Student: How can a binder cover exposed leucines and a valine while also satisfying the lysines around them? That is the problem posed by this site on putative ubiquitin-like protein 4a from fleas (Pulicidae).

The target is: MKILIKVLKGNDCWLEVNKDTTIKQIKTEAMSRLNISGPQQTLLLAGRPLIDENSVEFYDSIQEGTKLLLVIKKQEILNLNDELVKYLKKFYSDDTAQQLAKSFMIEFKRKTALLSLDDIERLASSDIL

The starting nanobody is: QVQLQESGGGLVQAGGSLRLSCAASGNTLSGNFVGWYRQAPGKEREFVASIVDDDFTDYADSVKGRFTISRDNAKNTVYLQMNSLKPEDTAVYYCAVDDDDYYPFDEENLYWGQGTQVTVSS

Structure prediction before any mutation:
């Protein structure tokens, strides 16, 4: 069956898939055909992230002509989040460390939304992170 | 930081129509994923429709053919035209945007409006 992959802020492509094709295979093939890269890829159908290990058959709504949205995110903040969670787990439970890290990253992103590259470099030298 | 304000909800009889608006401030909606979601009492929030660019739209099966999502870039506003309304469409309708370049796409990482009530009487 043929499905359309729309890449957010990118080009589209048509892929041939079968019911045994995995979501991971779809993402890999789309990125290869469009010569794009990125560390975080989420494939969406009807506003829902699709799970890499699942096949096309797992999703009843995937059929001939189905349109999927591919969202590619940068990894820089996710790496910082992972390192912050790793650090916080030294002092807190896993759930608490993840909640604290998420709260910090939301506020960090909010405060850095207006920063220049030079401002970000100055913040990176601070003891906060 | 983007702020979203939904409007256009209200009480309507079955078979009627409403048009919801989602006005954004603090950032543009253009180029970002914008979605409409709804939550009925006692149920989980569910996807309704989304728009990326002018012409890439998606809809839940339950609303296909009845609802139309659109955008007005000059007003930084996304609309949901709801036709042929059914009592099952009764819910609080939320607008959400993904304007983050770094966090994974997930409902928890979207920026949410406050919601507008839609009530469809039989």
């Amino acid at each position: 069956m043929k499905i359309l992959i729309k890449v957010l802020k990118g080009n589209d492509c048509w892929l041939e898939v079968n019911k045994d094709t995995t979501i991971k295979q779809i993402k890999t093939e789309a990125m290869s055909r469009l010569n794009i890269s990125g560390p975080q890829q989420t494939l969406l159908l009807a506003g829902r992230p699709l799970i890499d290990e699942n096949s096309v058959e797992f999703y009843d709504s995937i059929q001939e002509g189905t349109k999927l949205l591919l969202v590619i995110k940068k990894q820089e903040i996710l790496n910082l989040n992972d390192e912050l969670v790793k650090y916080l787990k030294k002092f807190y439970s896993d759930d608490t460390a993840q909640q604290l890290a998420k709260s910090f990253m939301i506020e960090f992103k909010r405060k850095t939304a207006l920063l220049s590259l030079d401002d970000i470099e100055r913040l990176a030298s601070s003891d906060i992170l | 930081q983007v702020q979203l304000q939904e409007s256009g909800g209200g009480l309507v009889q079955a078979g009627g129509s409403l048009r919801l608006s989602c006005a954004a401030s603090g950032n543009t909606l253009s180029g970002n994923f914008v979605g409409w979601y709804r939550q009925a009492p006692g149920k989980e929030r569910e996807f309704v429709a989304s728009i990326v660019d002018d012409d890439f739209t998606d809809y839940a099966d339950s609303v296909k053919g009845r609802f139309t999502i659109s955008r007005d870039n000059a007003k930084n506003t996304v609309y949901l035209q709801m036709n042929s309304l059914k009592p099952e469409d009764t819910a609080v309708y939320y607008c959400a945007v993904d304007d983050d370049d770094y966090y994974p796409f997930d409902e928890e990482n979207l920026y949410w409006g406050q919601g507008t009530q839609v009530t469809v009487s039989s």

Tutor: Initially, its CDR1 and CDR2 loops cover the leucines on the target's strands, while aspartates in CDR2 and CDR3 pair with lysines. Numbering is sequential along each chain, not an antibody scheme. All structures and outcomes here are computed predictions, plausible but untested by measurement.

Student: Each variant is compared with its parent, the best design so far. What does Y102E/P104S do?

Tutor: It ranks far lower. In the parent, binder Tyr102 lies against target Lys74 and Glu76, and binder Pro104 against target Gln40. The variant cannot be placed reliably, so repulsion from Glu76 and a looser loop are only possible explanations.

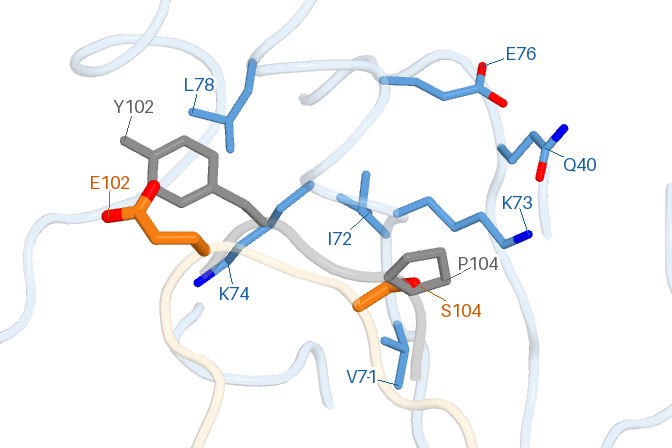
Y102E/P104S near target Gln40, Lys74 and Glu76, with old side chains gray, new ones orange and target residues blue. These views use one predicted model apiece and draw its polar contacts as dashes; some don't hold up in repeat predictions, and the text doesn't count them.

Student: And D98L/Y102E/F105M?

Tutor: Predicted affinity decreases sharply, and no dependable binding mode emerges. Besides replacing Tyr102 again, the binder loses the Asp98 charge that pairs with target Lys73 and the Phe105 ring covering target Thr42 and Leu44. Their contributions cannot be separated.

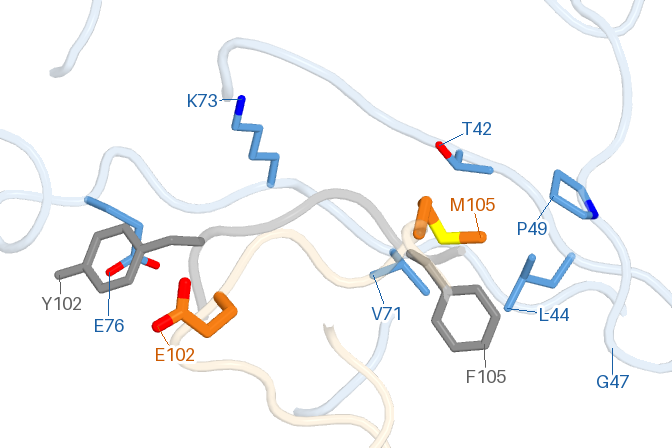
Y102E/F105M with target Thr42, Leu44, Lys73 and Glu76.

Student: What about F33Y/F56A/D58E?

Tutor: This ranks lower, despite new CDR3 hydrogen bonds. Binder Phe56 spans target Lys6, Lys67 and Leu69, whereas alanine reaches only Lys6. Binder Tyr33 keeps target Leu69 but loses Leu44, and binder Glu58 preserves the hydrogen bond to target Ala46's backbone. Reduced nonpolar coverage is a plausible cause.

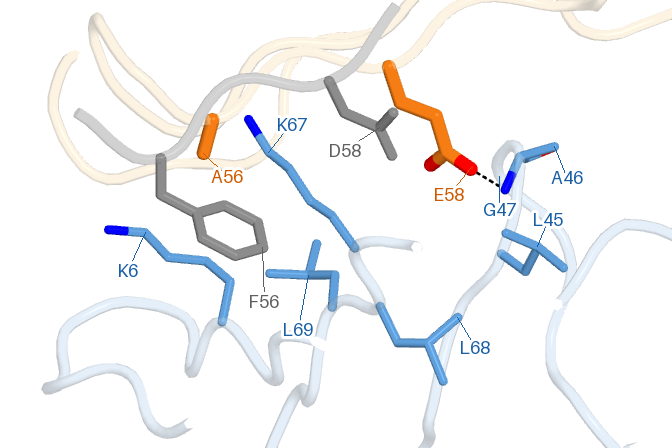
D58E/F56A with target Lys6, Ala46, Lys67 and Leu69.

Student: How does D101Y/P104D fare?

Tutor: It is strongly disfavored by the calculation. The parent's Asp101 holds target Lys74 through a salt bridge and a backbone hydrogen bond. Tyrosine lacks that charge, and removing the proline beside target Gln40 may loosen CDR3, but the variant's placement is uncertain.

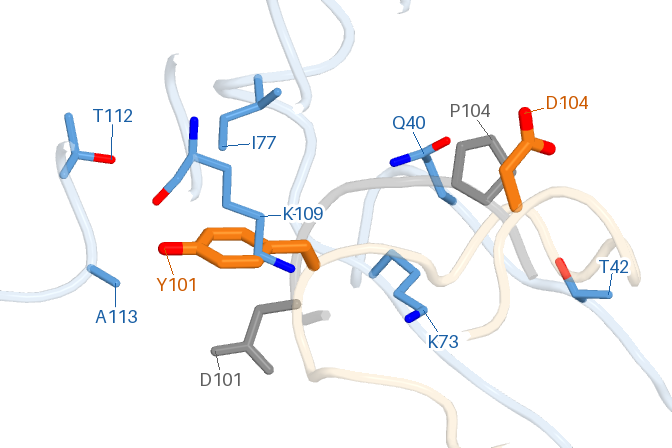
D101Y/P104D overlaid on the parent's pose, near target Gln40, Thr42 and Lys73.

Student: What happens with Y103W/L110F?

Tutor: The modelled interface improves, making this the parent. Binder Tyr103 only grazes target Lys73, while tryptophan nestles against target Ile77, Met105, Phe108 and Lys109. Binder Phe105 also gains target Val71 and Lys73. Position 110 makes no lasting contact either way, so the larger ring at 103 is the likelier contributor, though it is not tested alone.

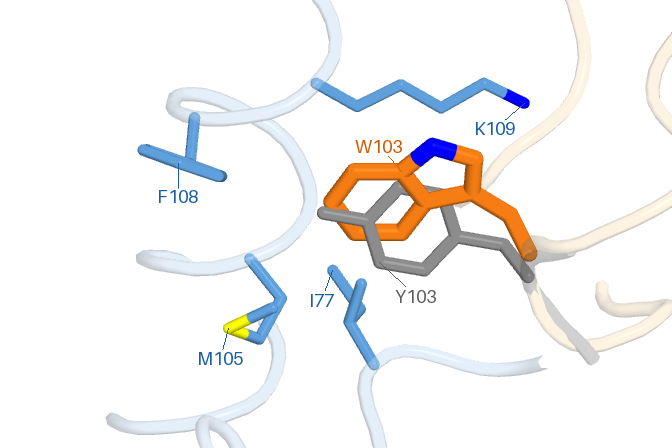
Y103W with target Ile77, Met105, Phe108 and Lys109, the old binder overlaid on the new pose.

Student: And T28S/L29I/T57R?

Tutor: Predicted affinity is much lower, with no convincing placement. None of the three original binder residues touches the target consistently, so contacts do not explain this.

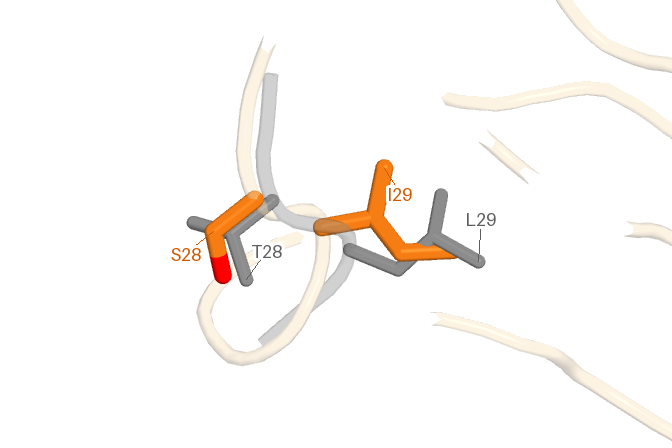
T28S/L29I overlaid on the parent's pose, with no target residue close enough to draw.

Student: What does F33M/D98E do?

Tutor: The calculation strongly disfavors it, leaving its geometry unresolved. Binder Phe33 rests on target Leu69, and binder Asp98 pairs with target Lys73. The mutations preserve nonpolar character and charge respectively, which suggests that shape or reach matters.

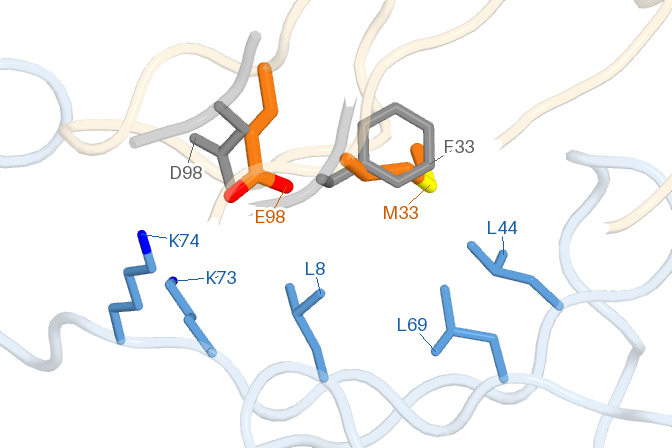
F33M/D98E with target Leu8, Leu44, Leu69 and Lys73.

Student: How about D100E/W103L/N109T?

Tutor: The modelled interface deteriorates. Binder Glu100 keeps the aspartate's contacts, but Leu103 retains only target Ile77 and Met105, giving up Phe108 and Lys109. Binder Thr109 lacks the backbone hydrogen bond that linked Asn109 to target Lys109, and binder Phe105 leaves target Thr42. Any of these losses could contribute.

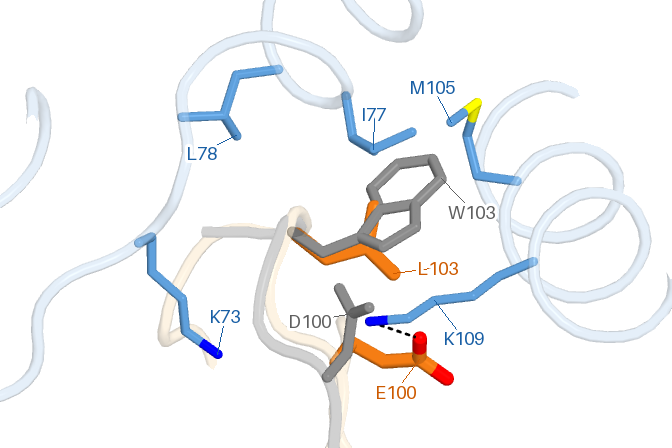
W103L/D100E with target Lys73, Ile77, Met105 and Lys109, the old binder overlaid on the new pose.

Student: And F105L/Y111L?

Tutor: It ranks far below the parent and has no trustworthy pose. Binder Phe105 covers target Thr42, Leu44, Val71 and Lys73, while binder Tyr111 merely brushes target Lys109 and Ala113. Leucine may be too small for the patch under 105, although the other mutation could matter too.

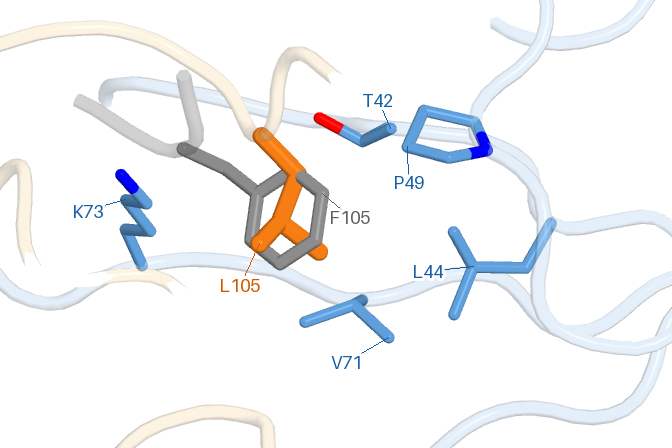
F105L with target Thr42, Leu44, Val71 and Lys73.

Student: What comes of D58T/F110L?

Tutor: Predicted affinity decreases greatly, and the new contacts are uncertain. Binder Asp58 hydrogen-bonds to target Ala46's backbone, which a neutral, branched threonine may do poorly. Binder position 110 has no persistent contact, but an indirect effect of restoring leucine remains possible.

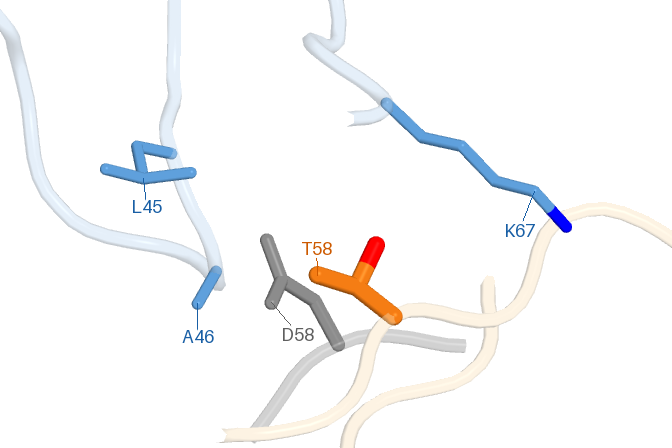
D58T with target Leu45, Ala46 and Lys67.

Student: And D101Q/W103D?

Tutor: This ranks much lower, without a reliable pose. Glutamine removes the binder charge at 101, which in this parent pairs with target Lys9. Aspartate puts a charge where binder Trp103 meets target Ile77, Met105 and Phe108, probably a poor match for those nonpolar groups.

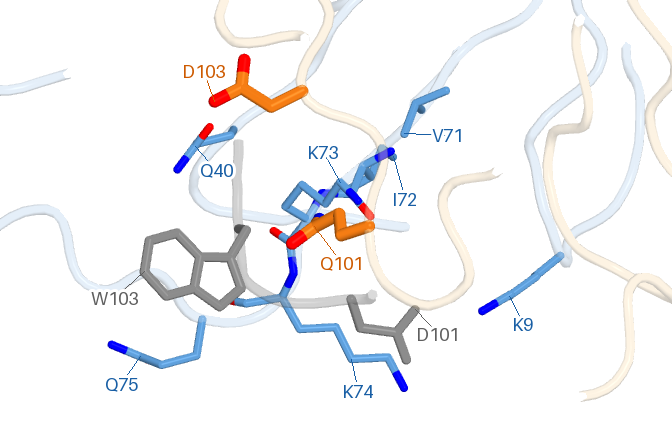
W103D/D101Q overlaid on the parent's pose, near target Lys9, Gln40, Lys73 and Lys74.

Student: What about N32D/T57R/D98W?

Tutor: Predicted affinity increases, and this becomes the parent. Binder Asp32 forms a salt bridge with target Lys9, which asparagine only skimmed. Binder Trp98 trades the salt bridge to target Lys73 for contact with Leu8 and Val71, while binder position 57 still has no steady partner.

The pose also shifts. Binder Asp100 now pairs with target Lys9 and Lys74, binder Asp101 lets go of Lys9, and both lose their backbone hydrogen bonds. Covering nonpolar surface while pairing lysines elsewhere plausibly helps, but no mutation is isolated.

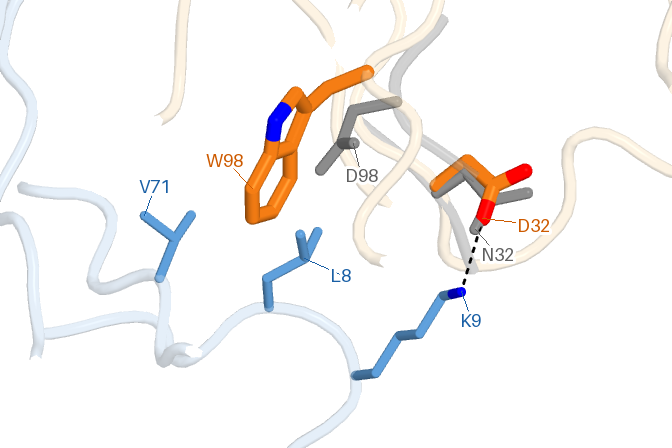
D98W/N32D with target Leu8, Lys9 and Val71, the old binder overlaid on the new pose.

Student: How does T28S/F33Y fare?

Tutor: It ranks higher and is carried forward, though the contacts do not show why. Binder position 28 stays unengaged, and Tyr33 rests on target Leu69 as phenylalanine did. Binder Asp55 even approaches the like-charged target Asp12, and binder Asp58 sits less closely against target Ala46. Both mutations appeared earlier in disfavored variants, so a combination's result need not apply to each member.

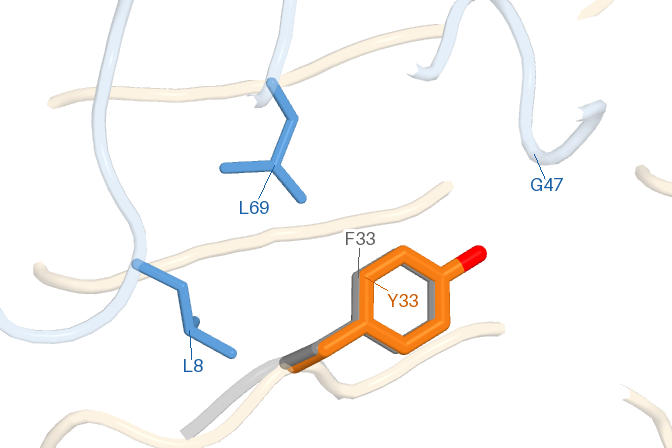
F33Y with target Leu8, Gly47 and Leu69.

Student: What does W103A/F105G do?

Tutor: The modelled interface deteriorates severely. In this parent, binder Trp103 hydrogen-bonds to target Gln40 and lies across Gln40 to Thr42 and Val71 to Lys73, whereas alanine scarcely reaches Lys73. Glycine loses binder Phe105's contact with target Leu44. The pose shifts, and binder Phe56 leaves target Leu68 and Leu69, suggesting that the two CDR3 aromatics together steady the wider interface.

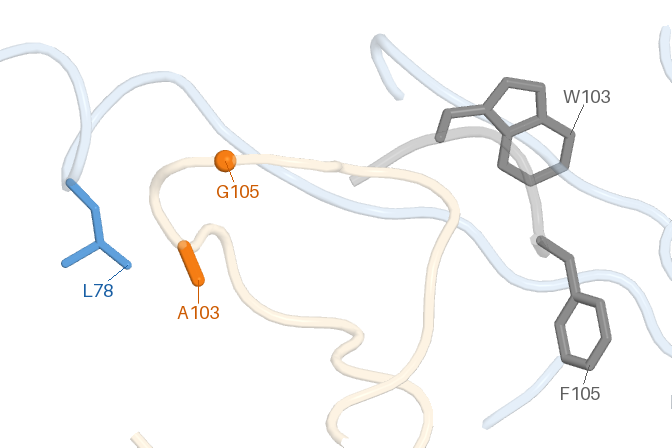
W103A/F105G with target Leu78, the old binder overlaid on the new pose.

Student: And V52L/D58M?

Tutor: Predicted affinity is far lower. Binder Val52 touches target Leu8 and Leu69, while leucine meets Lys6 and Leu8. Binder Met58 reaches target Leu69 but forfeits the hydrogen bond to Ala46's backbone. The new nonpolar contacts apparently do not compensate.

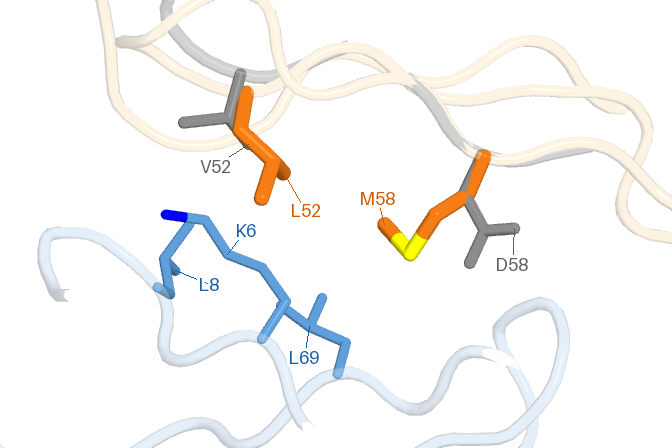
V52L/D58M with target Lys6, Leu8 and Leu69, the old binder overlaid on the new pose.

Student: Which design is best overall?

Tutor: The one carrying T28S/N32D/F33Y/T57R/D98W/Y103W/L110F, which ranks far higher than the start and has a confidently predicted interface.

Its sequence is: QVQLQESGGGLVQAGGSLRLSCAASGNSLSGDYVGWYRQAPGKEREFVASIVDDDFRDYADSVKGRFTISRDNAKNTVYLQMNSLKPEDTAVYYCAVWDDDYWPFDEENFYWGQGTQVTVSS

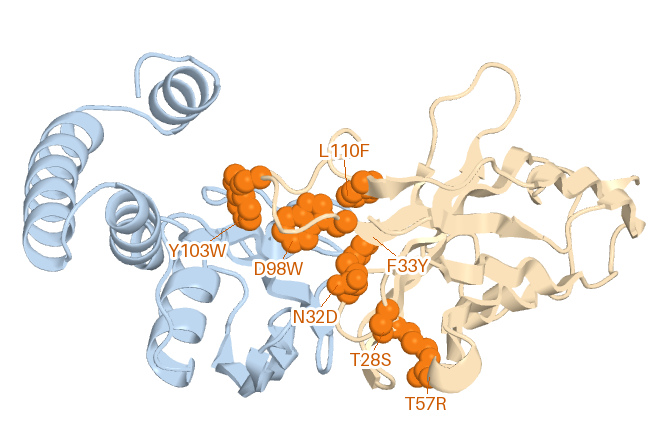
The final complex, with the target pale blue, the binder pale orange and side chains that differ from the start as orange spheres.

Student: So what does this target want from a binder?

Tutor: The predictions favor aromatic coverage bordered by acids, although every variant changes several positions, so individual roles are inferred. In CDR3, Trp98 covers target Leu8 and Val71, Trp103 spans the target segments around Gln40 and Ile72, and Phe105 covers target Leu44. Binder Tyr33, Phe56 and the compact Val52 surround target Leu69, while framework Phe47 lies against target Ala46 and Gly47.

Around them, the binder's aspartates supply the polar pairing: 32 and 100 with target Lys9, 53 with Lys6, 100 and 101 with Lys74, and 58 with the Ala46 backbone. The predictions disfavor combinations that shrink the binder's aromatics at 56, 103 or 105, or replace its Asp58, Asp101, Tyr102 or Pro104.